Nanobody substitutions against a helical face of S-adenosylmethionine decarboxylase

The surface this nanobody covers on S-adenosylmethionine decarboxylase from Myxococcales is formed by two helical stretches and the loops leading into them. It is a patch of small side chains, mostly alanine, interspersed with charged ones. Every structure and outcome here is a computed prediction, untested by experiment.

Target sequence: MECDGPSLRDRARVEAFIDTVMGALSLRAAAPRMVHVFPGHAGVTALELLTESHLAIHTFPEHGALTLNLYCCKRRPSFDWAVALREAFGAKRVVVRELRREVEGPRP

Starting nanobody: QVQLVESGGGLVRTGGSLRLSCAASGSSVSIFAAKWYRQAPGLQREWIATILPSGTVFYASSVEGRFTGSRENEETVYLYLNNLEPEDTAVYYCEVVLEGRNETYWGQGTQVTVSS

The predicted pose of the binder on its target:
Amino acid sequence: MECDGPSLRDRARVEAFIDTVMGALSLRAAAPRMVHVFPGHAGVTALELLTESHLAIHTFPEHGALTLNLYCCKRRPSFDWAVALREAFGAKRVVVRELRREVEGPRP
Amino acid sequence: QVQLVESGGGLVRTGGSLRLSCAASGSSVSIFAAKWYRQAPGLQREWIATILPSGTVFYASSVEGRFTGSRENEETVYLYLNNLEPEDTAVYYCEVVLEGRNETYWGQGTQVTVSS
């Protein structure tokens, strides 16, 4: 994903984005959010431990890149990731990959 | 110095409408993103909407279809509350991220009361 480099150093933008994702997808935190800003390029790493899952975001200002992983145990409403990332970080190219893990056959 | 003021609250009957505004003032302020929250007595604060730079808005499911967020300019955003119900009664807050600032700003809140 290609983004504005300076926006990727802005912890307040990263956290506002996470808040919006959590609210829109009805995700609930199980612990306080962990956030770290690395020395040097000021990349931001944030980790949300959720009640049945997690969300992790990493920014790489030196490369104009951001990665996000959201692992969910339940099916969630759709979310317009491309729009949200373009608005928050100036993302020019967004690749979204979804992996599904479902229980097959009769439920126990 | 940055100041953030919410306004537009009031008393309205069920089914009524209000327009809330969130205005930032100060030297060289520009709202990057605005989040609207509400807090009813005895309840936890609830996120209800985020307004992004181009005017795109994400909503909580509890208000989608009834509330509309919009951006007037770089200093002011609105939240239109339509088809209000008594359970929408709360103090409504705006939290903003300003361009060039690495922190957020909150206002004092504006009271919305919906009577039956």

Numbering is sequential along each chain and follows no antibody scheme. The binder's CDR2 lies across target Thr20 and the stretch from Phe79 to Glu87, while framework Trp47 rests on target Thr20, Gly23 and Ala24. Binder Lys35 forms a salt bridge with target Asp19, a charge that binder Glu95 also approaches. Each design is made from the template, meaning the best design so far, and substitutions are always in the binder.

The first design changes Phe58 to Tyr, Val97 to Ser and Arg101 to Ser. Phe58, in CDR2, packs against target Thr20, Phe79 and Ala84; in CDR3, Val97 grazes target Ala12, Arg13 and Ala16, and Arg101 grazes Asp10. Set against the template, this is predicted to be a much weaker binder. It has no reliable pose, so any explanation is inference, but both Tyr58 and Ser97 bring hydroxyls to largely nonpolar contacts.

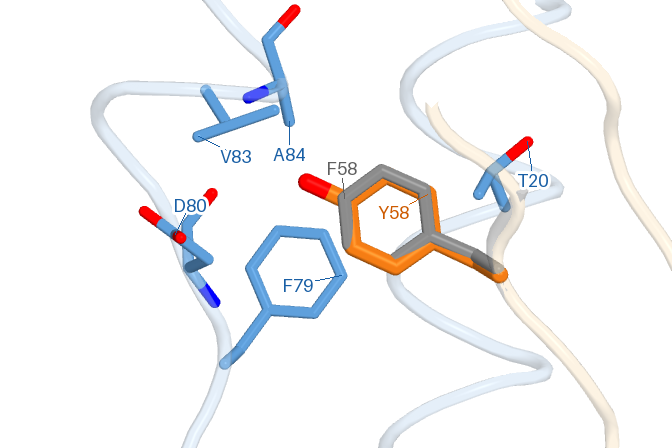
Phe58 to Tyr, overlaid on the template's pose near target Thr20, Phe79 and Ala84, with the old side chain gray, the new one orange and target residues blue. In every panel, a dashed line is a polar contact in that particular model; the text follows the consensus of the predictions, so the two can differ.

Next come Leu52 to Ile and Glu99 to Asp. Leu52, in CDR2, leans on target Glu87, and Glu99, in CDR3, makes a salt bridge with target Arg13. The variant is expected to bind far less tightly than the template, and its placement is uncertain. Conservative as both substitutions look, isoleucine branches closer to the backbone and aspartate may be too short to reach the arginine.

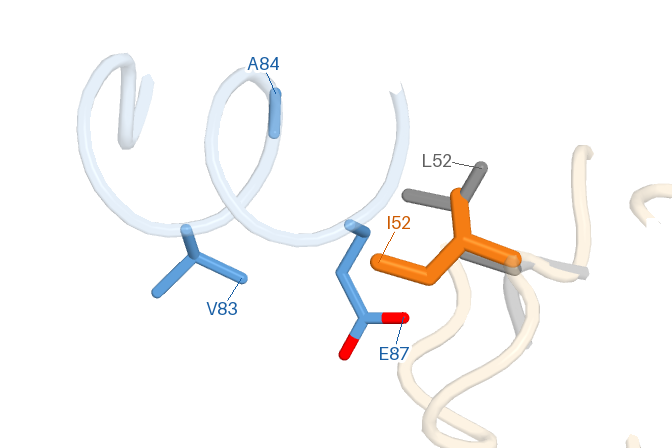
Leu52 to Ile, overlaid on the template's pose beside target Val83, Ala84 and Glu87.

Another design combines Phe32 to Arg, Leu52 to Arg and Glu99 to Asp. Phe32, in CDR1, lies against target Arg13 and Ala88, while the other two contact target Glu87 and Arg13 respectively. These substitutions severely compromise predicted affinity, leaving no dependable pose. Arg52 could in principle pair with Glu87, but Arg32 may be repelled by Arg13, and both replace hydrophobic packing with charge.

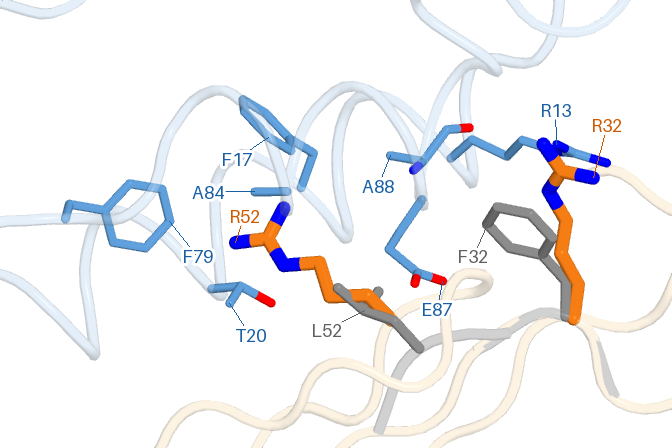
Leu52 to Arg and Phe32 to Arg, overlaid on the template's pose near target Arg13, Glu87 and Ala88.

Ser54 to Arg and Thr56 to Tyr alter the CDR2 turn. Both original residues hydrogen-bond to target Glu87, Ser54 through its backbone as well, and Thr56 also touches target Val83. Relative to the template, the prediction is that this design binds worse. No trustworthy pose emerges. Short hydroxyl side chains probably hold the carboxylate close in a way these longer ones cannot.

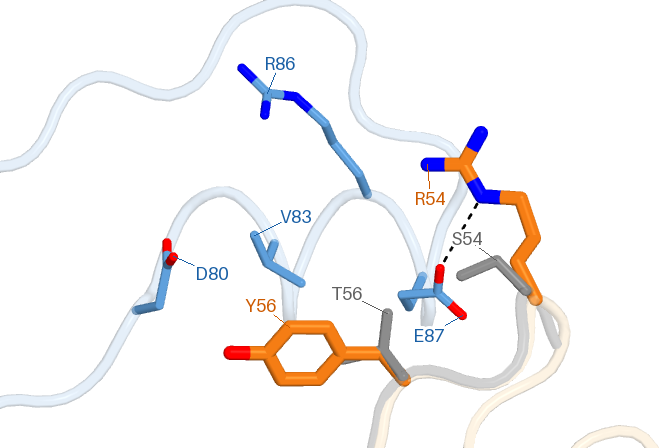
Ser54 to Arg and Thr56 to Tyr near target Val83, Arg86 and Glu87.

The following design takes Thr50 to Val, Ser54 to Tyr and Asn102 to Trp. Thr50, in CDR2, both packs against and hydrogen-bonds to target Thr20; Ser54 holds target Glu87, and Asn102, in CDR3, skims target Asp10 and Ala12. It is modelled as a far weaker binder than the template, without a settled position. Valine keeps threonine's shape but cannot make its hydrogen bond, and the two aromatics may be hard to accommodate.

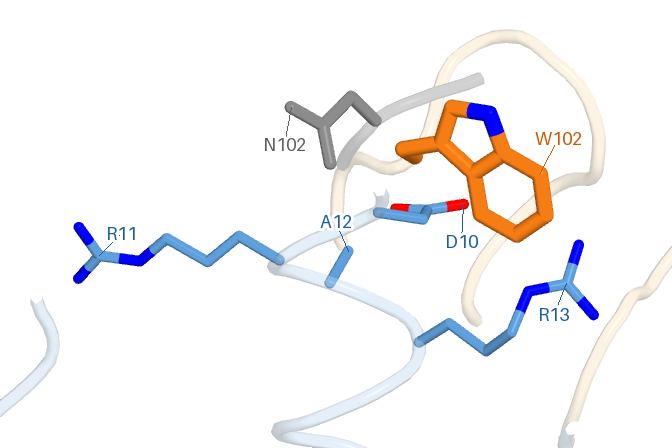
Asn102 to Trp beside target Asp10, Arg11, Ala12 and Arg13.

Thr50 to Asp is then paired with Arg101 to Ser, replacing the partner of target Thr20 and a faint contact with target Asp10. The computed result suggests much looser binding than the template's. The pose is unresolved, but burying a carboxylate against Thr20 would plausibly be costly, and losing Arg101 may remove some attraction to Asp10.

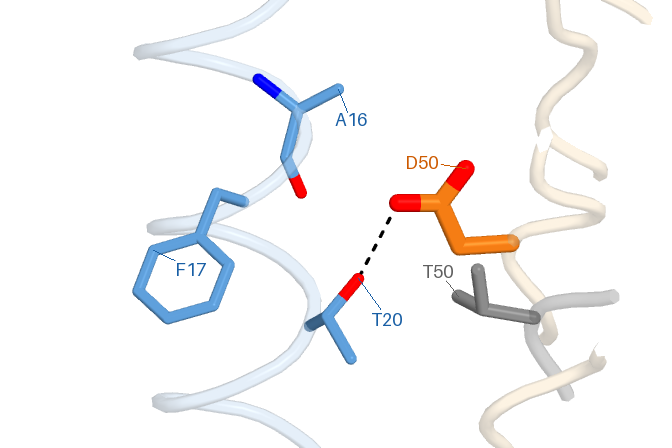
Thr50 to Asp near target Ala16, Phe17 and Thr20.

Thr50 to Asn, Leu52 to Met and Phe58 to Trp all fall in CDR2, where the original residues meet target Thr20, Glu87 and the Thr20, Phe79 and Ala84 patch respectively. Together they sharply reduce predicted affinity, and the nanobody cannot be placed with confidence. Each keeps its broad chemical class, which hints that shape matters too.

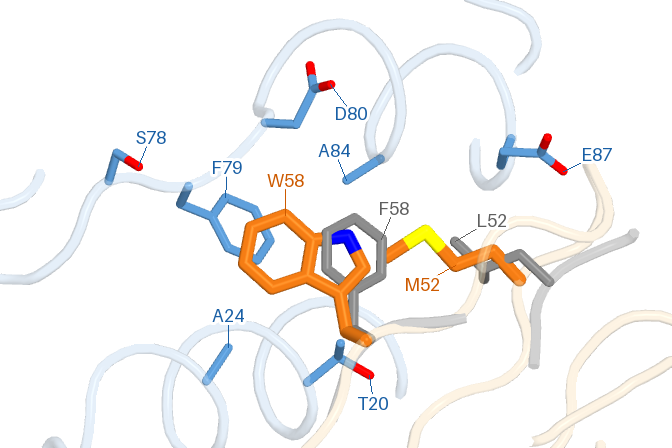
Phe58 to Trp and Leu52 to Met, overlaid on the template's pose near target Thr20, Phe79, Ala84 and Glu87.

A further CDR2 design has Thr56 to Ser, Phe58 to Ala and Tyr59 to Lys. Thr56 contacts target Val83 and Glu87, Phe58 covers the patch around target Phe79, and Tyr59 only brushes target Ala24. Compared with the template, it is expected to bind much worse, and its docking is doubtful. Removing the ring at 58 probably leaves a gap, though the other substitutions may contribute.

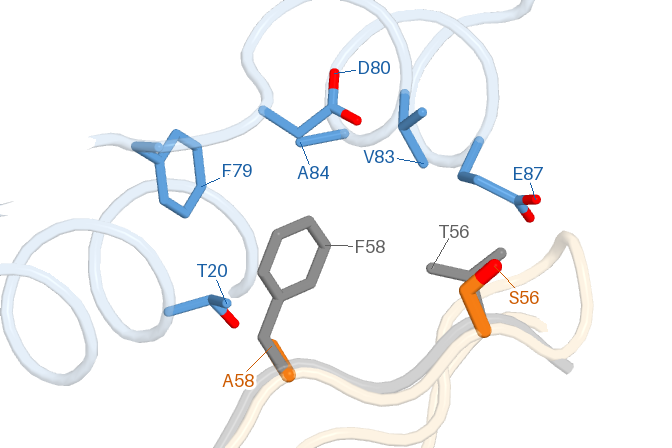
Phe58 to Ala and Thr56 to Ser, overlaid on the template's pose near target Thr20, Phe79, Val83 and Glu87.

Phe32 to Asp, Thr50 to Val and Phe58 to Val replace the ring on target Arg13 and Ala88, the hydroxyl on Thr20 and the ring beside Phe79. Against the template, this is a far weaker binder in the prediction, with no convincing pose. Any attraction between Asp32 and Arg13 seems unable to offset the lost aromatic surface and hydrogen bond.

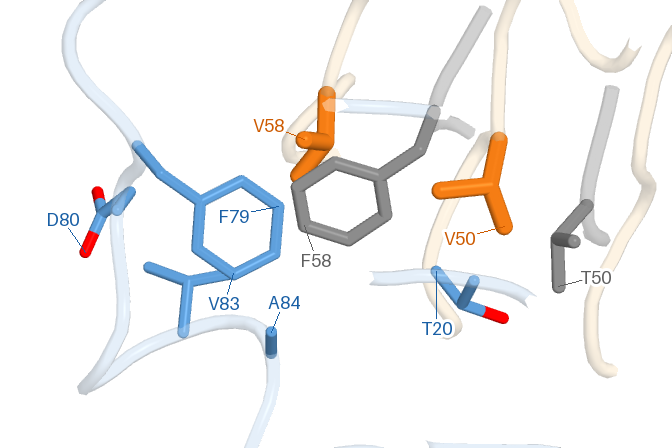
Phe58 to Val and Thr50 to Val near target Thr20, Phe79 and Ala84.

Phe32 to Gln with Phe58 to Tyr addresses the same rings, one on target Arg13 and Ala88, the other on Thr20, Phe79 and Ala84. This variant is predicted to hold the target much less tightly than the template. Its binding mode is unclear. Both substitutions add polar groups that may shed water without finding a partner.

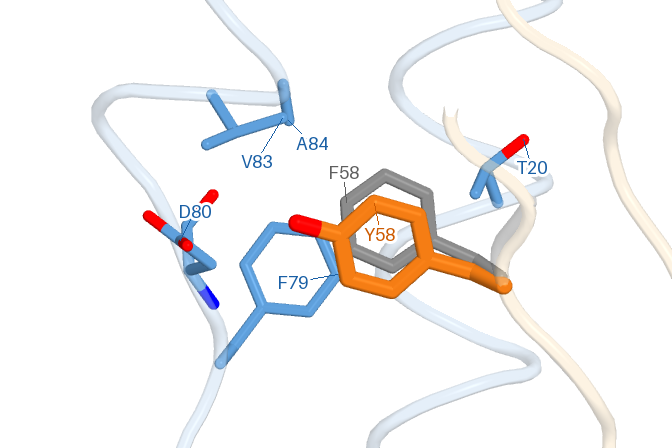
Phe58 to Tyr, overlaid on the template's pose among target Thr20, Phe79, Val83 and Ala84.

In the next design Thr50 goes to Ile, Pro53 to Ile and Ser54 to Thr. Thr50 bonds to target Thr20, while Pro53 rests on target Glu87 and Ser54 hydrogen-bonds to it. The combination costs a great deal of modelled affinity and gives no reliable pose. Isoleucine cannot keep the Thr20 hydrogen bond, and two new branched residues may distort the turn.

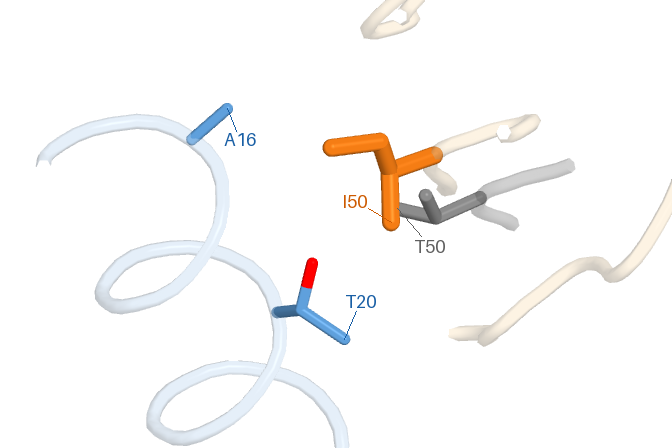
Thr50 to Ile beside target Ala16 and Thr20.

Phe58 to Pro comes with Tyr59 to Thr and Asn102 to Leu. Phe58 packs around target Phe79, whereas Tyr59 is marginal to target Ala24 and Asn102 to Asp10 and Ala12. Relative to the template, binding is predicted to be far worse, and the complex is poorly defined. Proline removes the ring and a backbone NH, so it may disturb the strand as well as the contact.

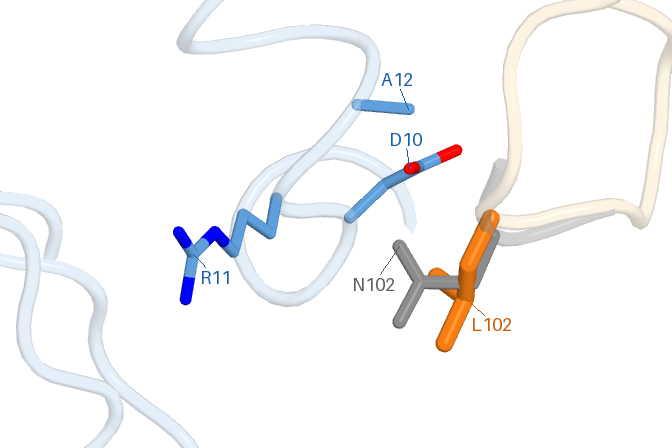
Asn102 to Leu, overlaid on the template's pose near target Asp10, Arg11 and Ala12.

Leu52 to Phe is combined with Glu103 to Arg. Leu52 lies against target Glu87, and Glu103, in CDR3, just reaches target Ala12. The variant is predicted to be a much stronger binder and becomes the template. Phe52 packs on both Glu87 and Ala88, while Arg103 still only grazes Ala12. Binder Phe58 gains target Val83, as binder Thr56 loses its packing there and Pro53 eases off Glu87. A flat ring probably covers the small alanine and the glutamate's aliphatic stem well, although the charge reversal could also help near the target's acidic residues.

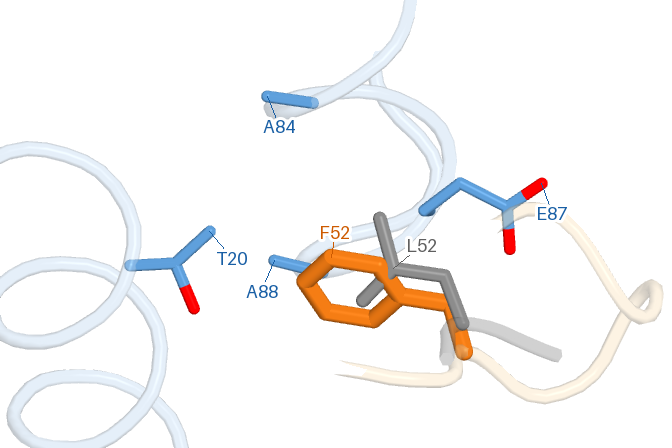
Leu52 to Phe near target Thr20, Ala84, Glu87 and Ala88.

On this template, Phe52 to Leu and Val97 to Ala shrink the residue spanning target Glu87 and Ala88 and the one now packed against target Ala12. The design is expected to bind far less tightly, and no credible pose remains. Lost nonpolar contact is the likely cause. Since the starting nanobody docks with Leu52, trimming Val97 may be part of the problem.

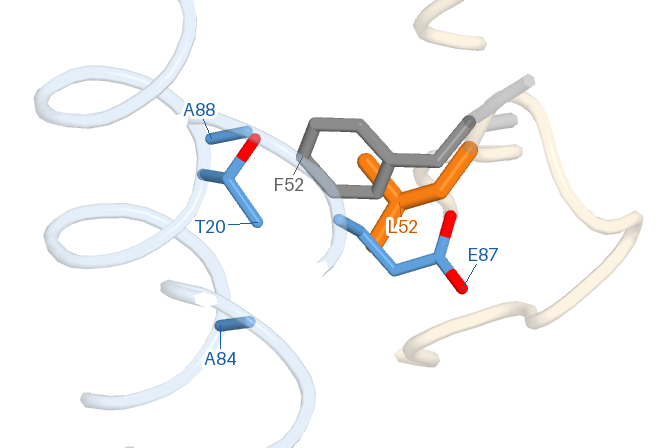
Phe52 to Leu near target Thr20, Ala84, Glu87 and Ala88.

Phe32 to Ile, Pro53 to Arg and Thr104 to Ser are tried together. Phe32 packs against target Arg13 and Ala88, Pro53 now only brushes target Glu87, and Thr104, in CDR3, skims target Ala12. These substitutions boost predicted affinity, and all are carried into the new template. Ile32 retains only Arg13, Arg53 sits near that same positive charge, and Ser104 remains peripheral. Binder Ser54 also loses its backbone hydrogen bond to Glu87. The contacts do not explain the gain.

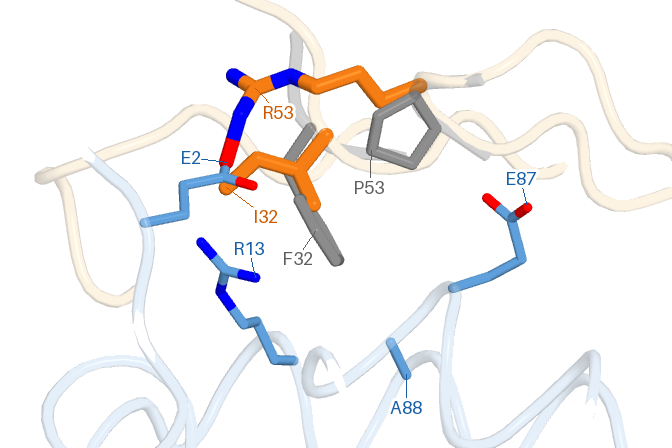
Phe32 to Ile and Pro53 to Arg near target Arg13, Glu87 and Ala88.

Ser54 to Trp and Phe58 to Leu replace a side chain still hydrogen-bonded to target Glu87 and the ring covering target Thr20, Phe79, Val83 and Ala84. Relative to the template, this design is computed to bind much worse, with no firm placement. Tryptophan is probably too bulky to stand in for serine, and leucine may cover too little of the patch.

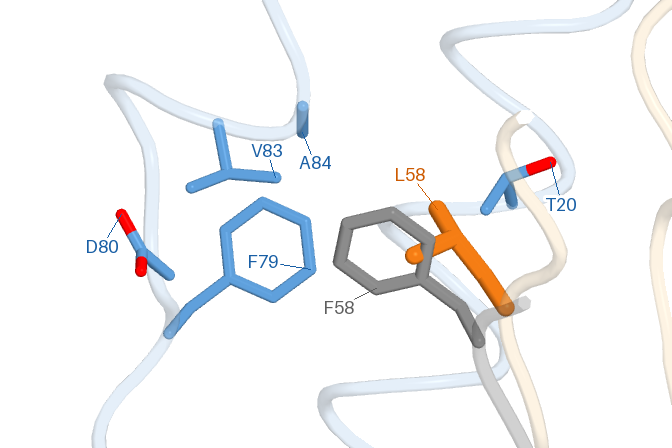
Phe58 to Leu among target Thr20, Phe79, Val83 and Ala84.

Ile32 to Tyr with Ser104 to Thr alters the packing on target Arg13 and the light touch on target Ala12. Set against the template, the variant is a weaker predicted binder. Yet Tyr32 packs on Arg13 and Ala88 and hydrogen-bonds to the target backbone at Glu87 and Ala88, while Thr104 stays marginal. The added contacts do not account for the decline, and either substitution could be responsible.

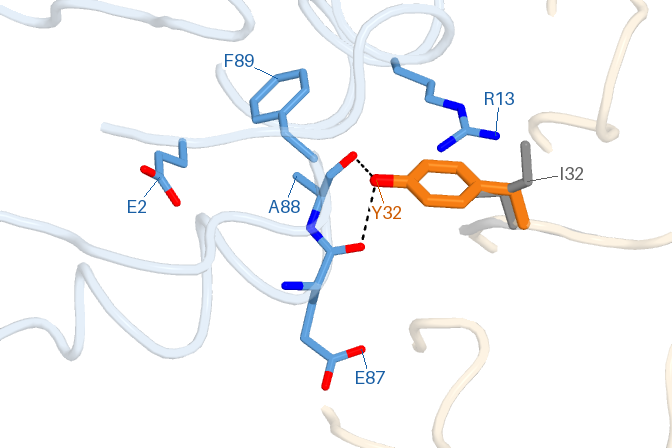
Ile32 to Tyr near target Arg13, Glu87, Ala88 and Phe89.

The best design overall therefore carries Phe32 to Ile, Leu52 to Phe, Pro53 to Arg, Glu103 to Arg and Thr104 to Ser. It is predicted to bind far better than the starting nanobody, though its modelled interface is only moderately confident.

Final nanobody: QVQLVESGGGLVRTGGSLRLSCAASGSSVSIIAAKWYRQAPGLQREWIATIFRSGTVFYASSVEGRFTGSRENEETVYLYLNNLEPEDTAVYYCEVVLEGRNRSYWGQGTQVTVSS

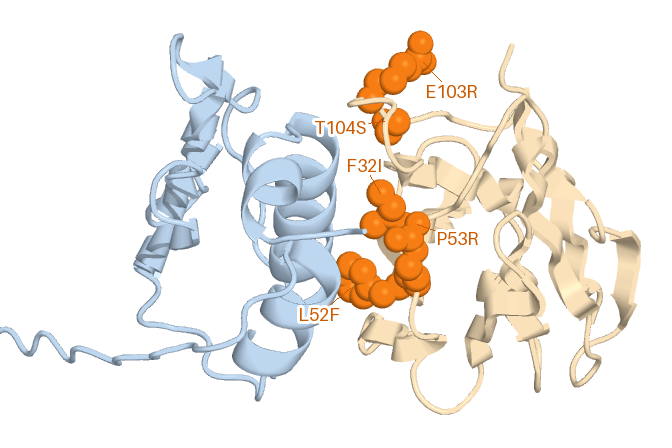
The whole final complex, with the target pale blue, the binder pale orange and side chains that differ from the start as orange spheres.

For this target, the predictions favor flat hydrophobic side chains alongside short, well-placed hydroxyls, mostly in CDR2. Binder Phe58 covers target Thr20, Phe79, Val83 and Ala84, and Phe52 covers Glu87 and Ala88. Binder Thr50 hydrogen-bonds to target Thr20, and Ser54 and Thr56 to Glu87. Compact nonpolar residues appear to suit the edge, with binder Ile32 on target Arg13 and Val97 on Ala12. Binder Trp47, Lys35 and Tyr37, the last hydrogen-bonded to target Asp19 in the final model, also carry the interface but are never varied.

The predictions disfavor replacing Phe58, Thr50 or Ser54, shrinking Val97, shortening Glu99, and putting polar or charged groups at binder position 32. Because every design changes several residues, these are trends across combinations, and no single substitution's effect is established.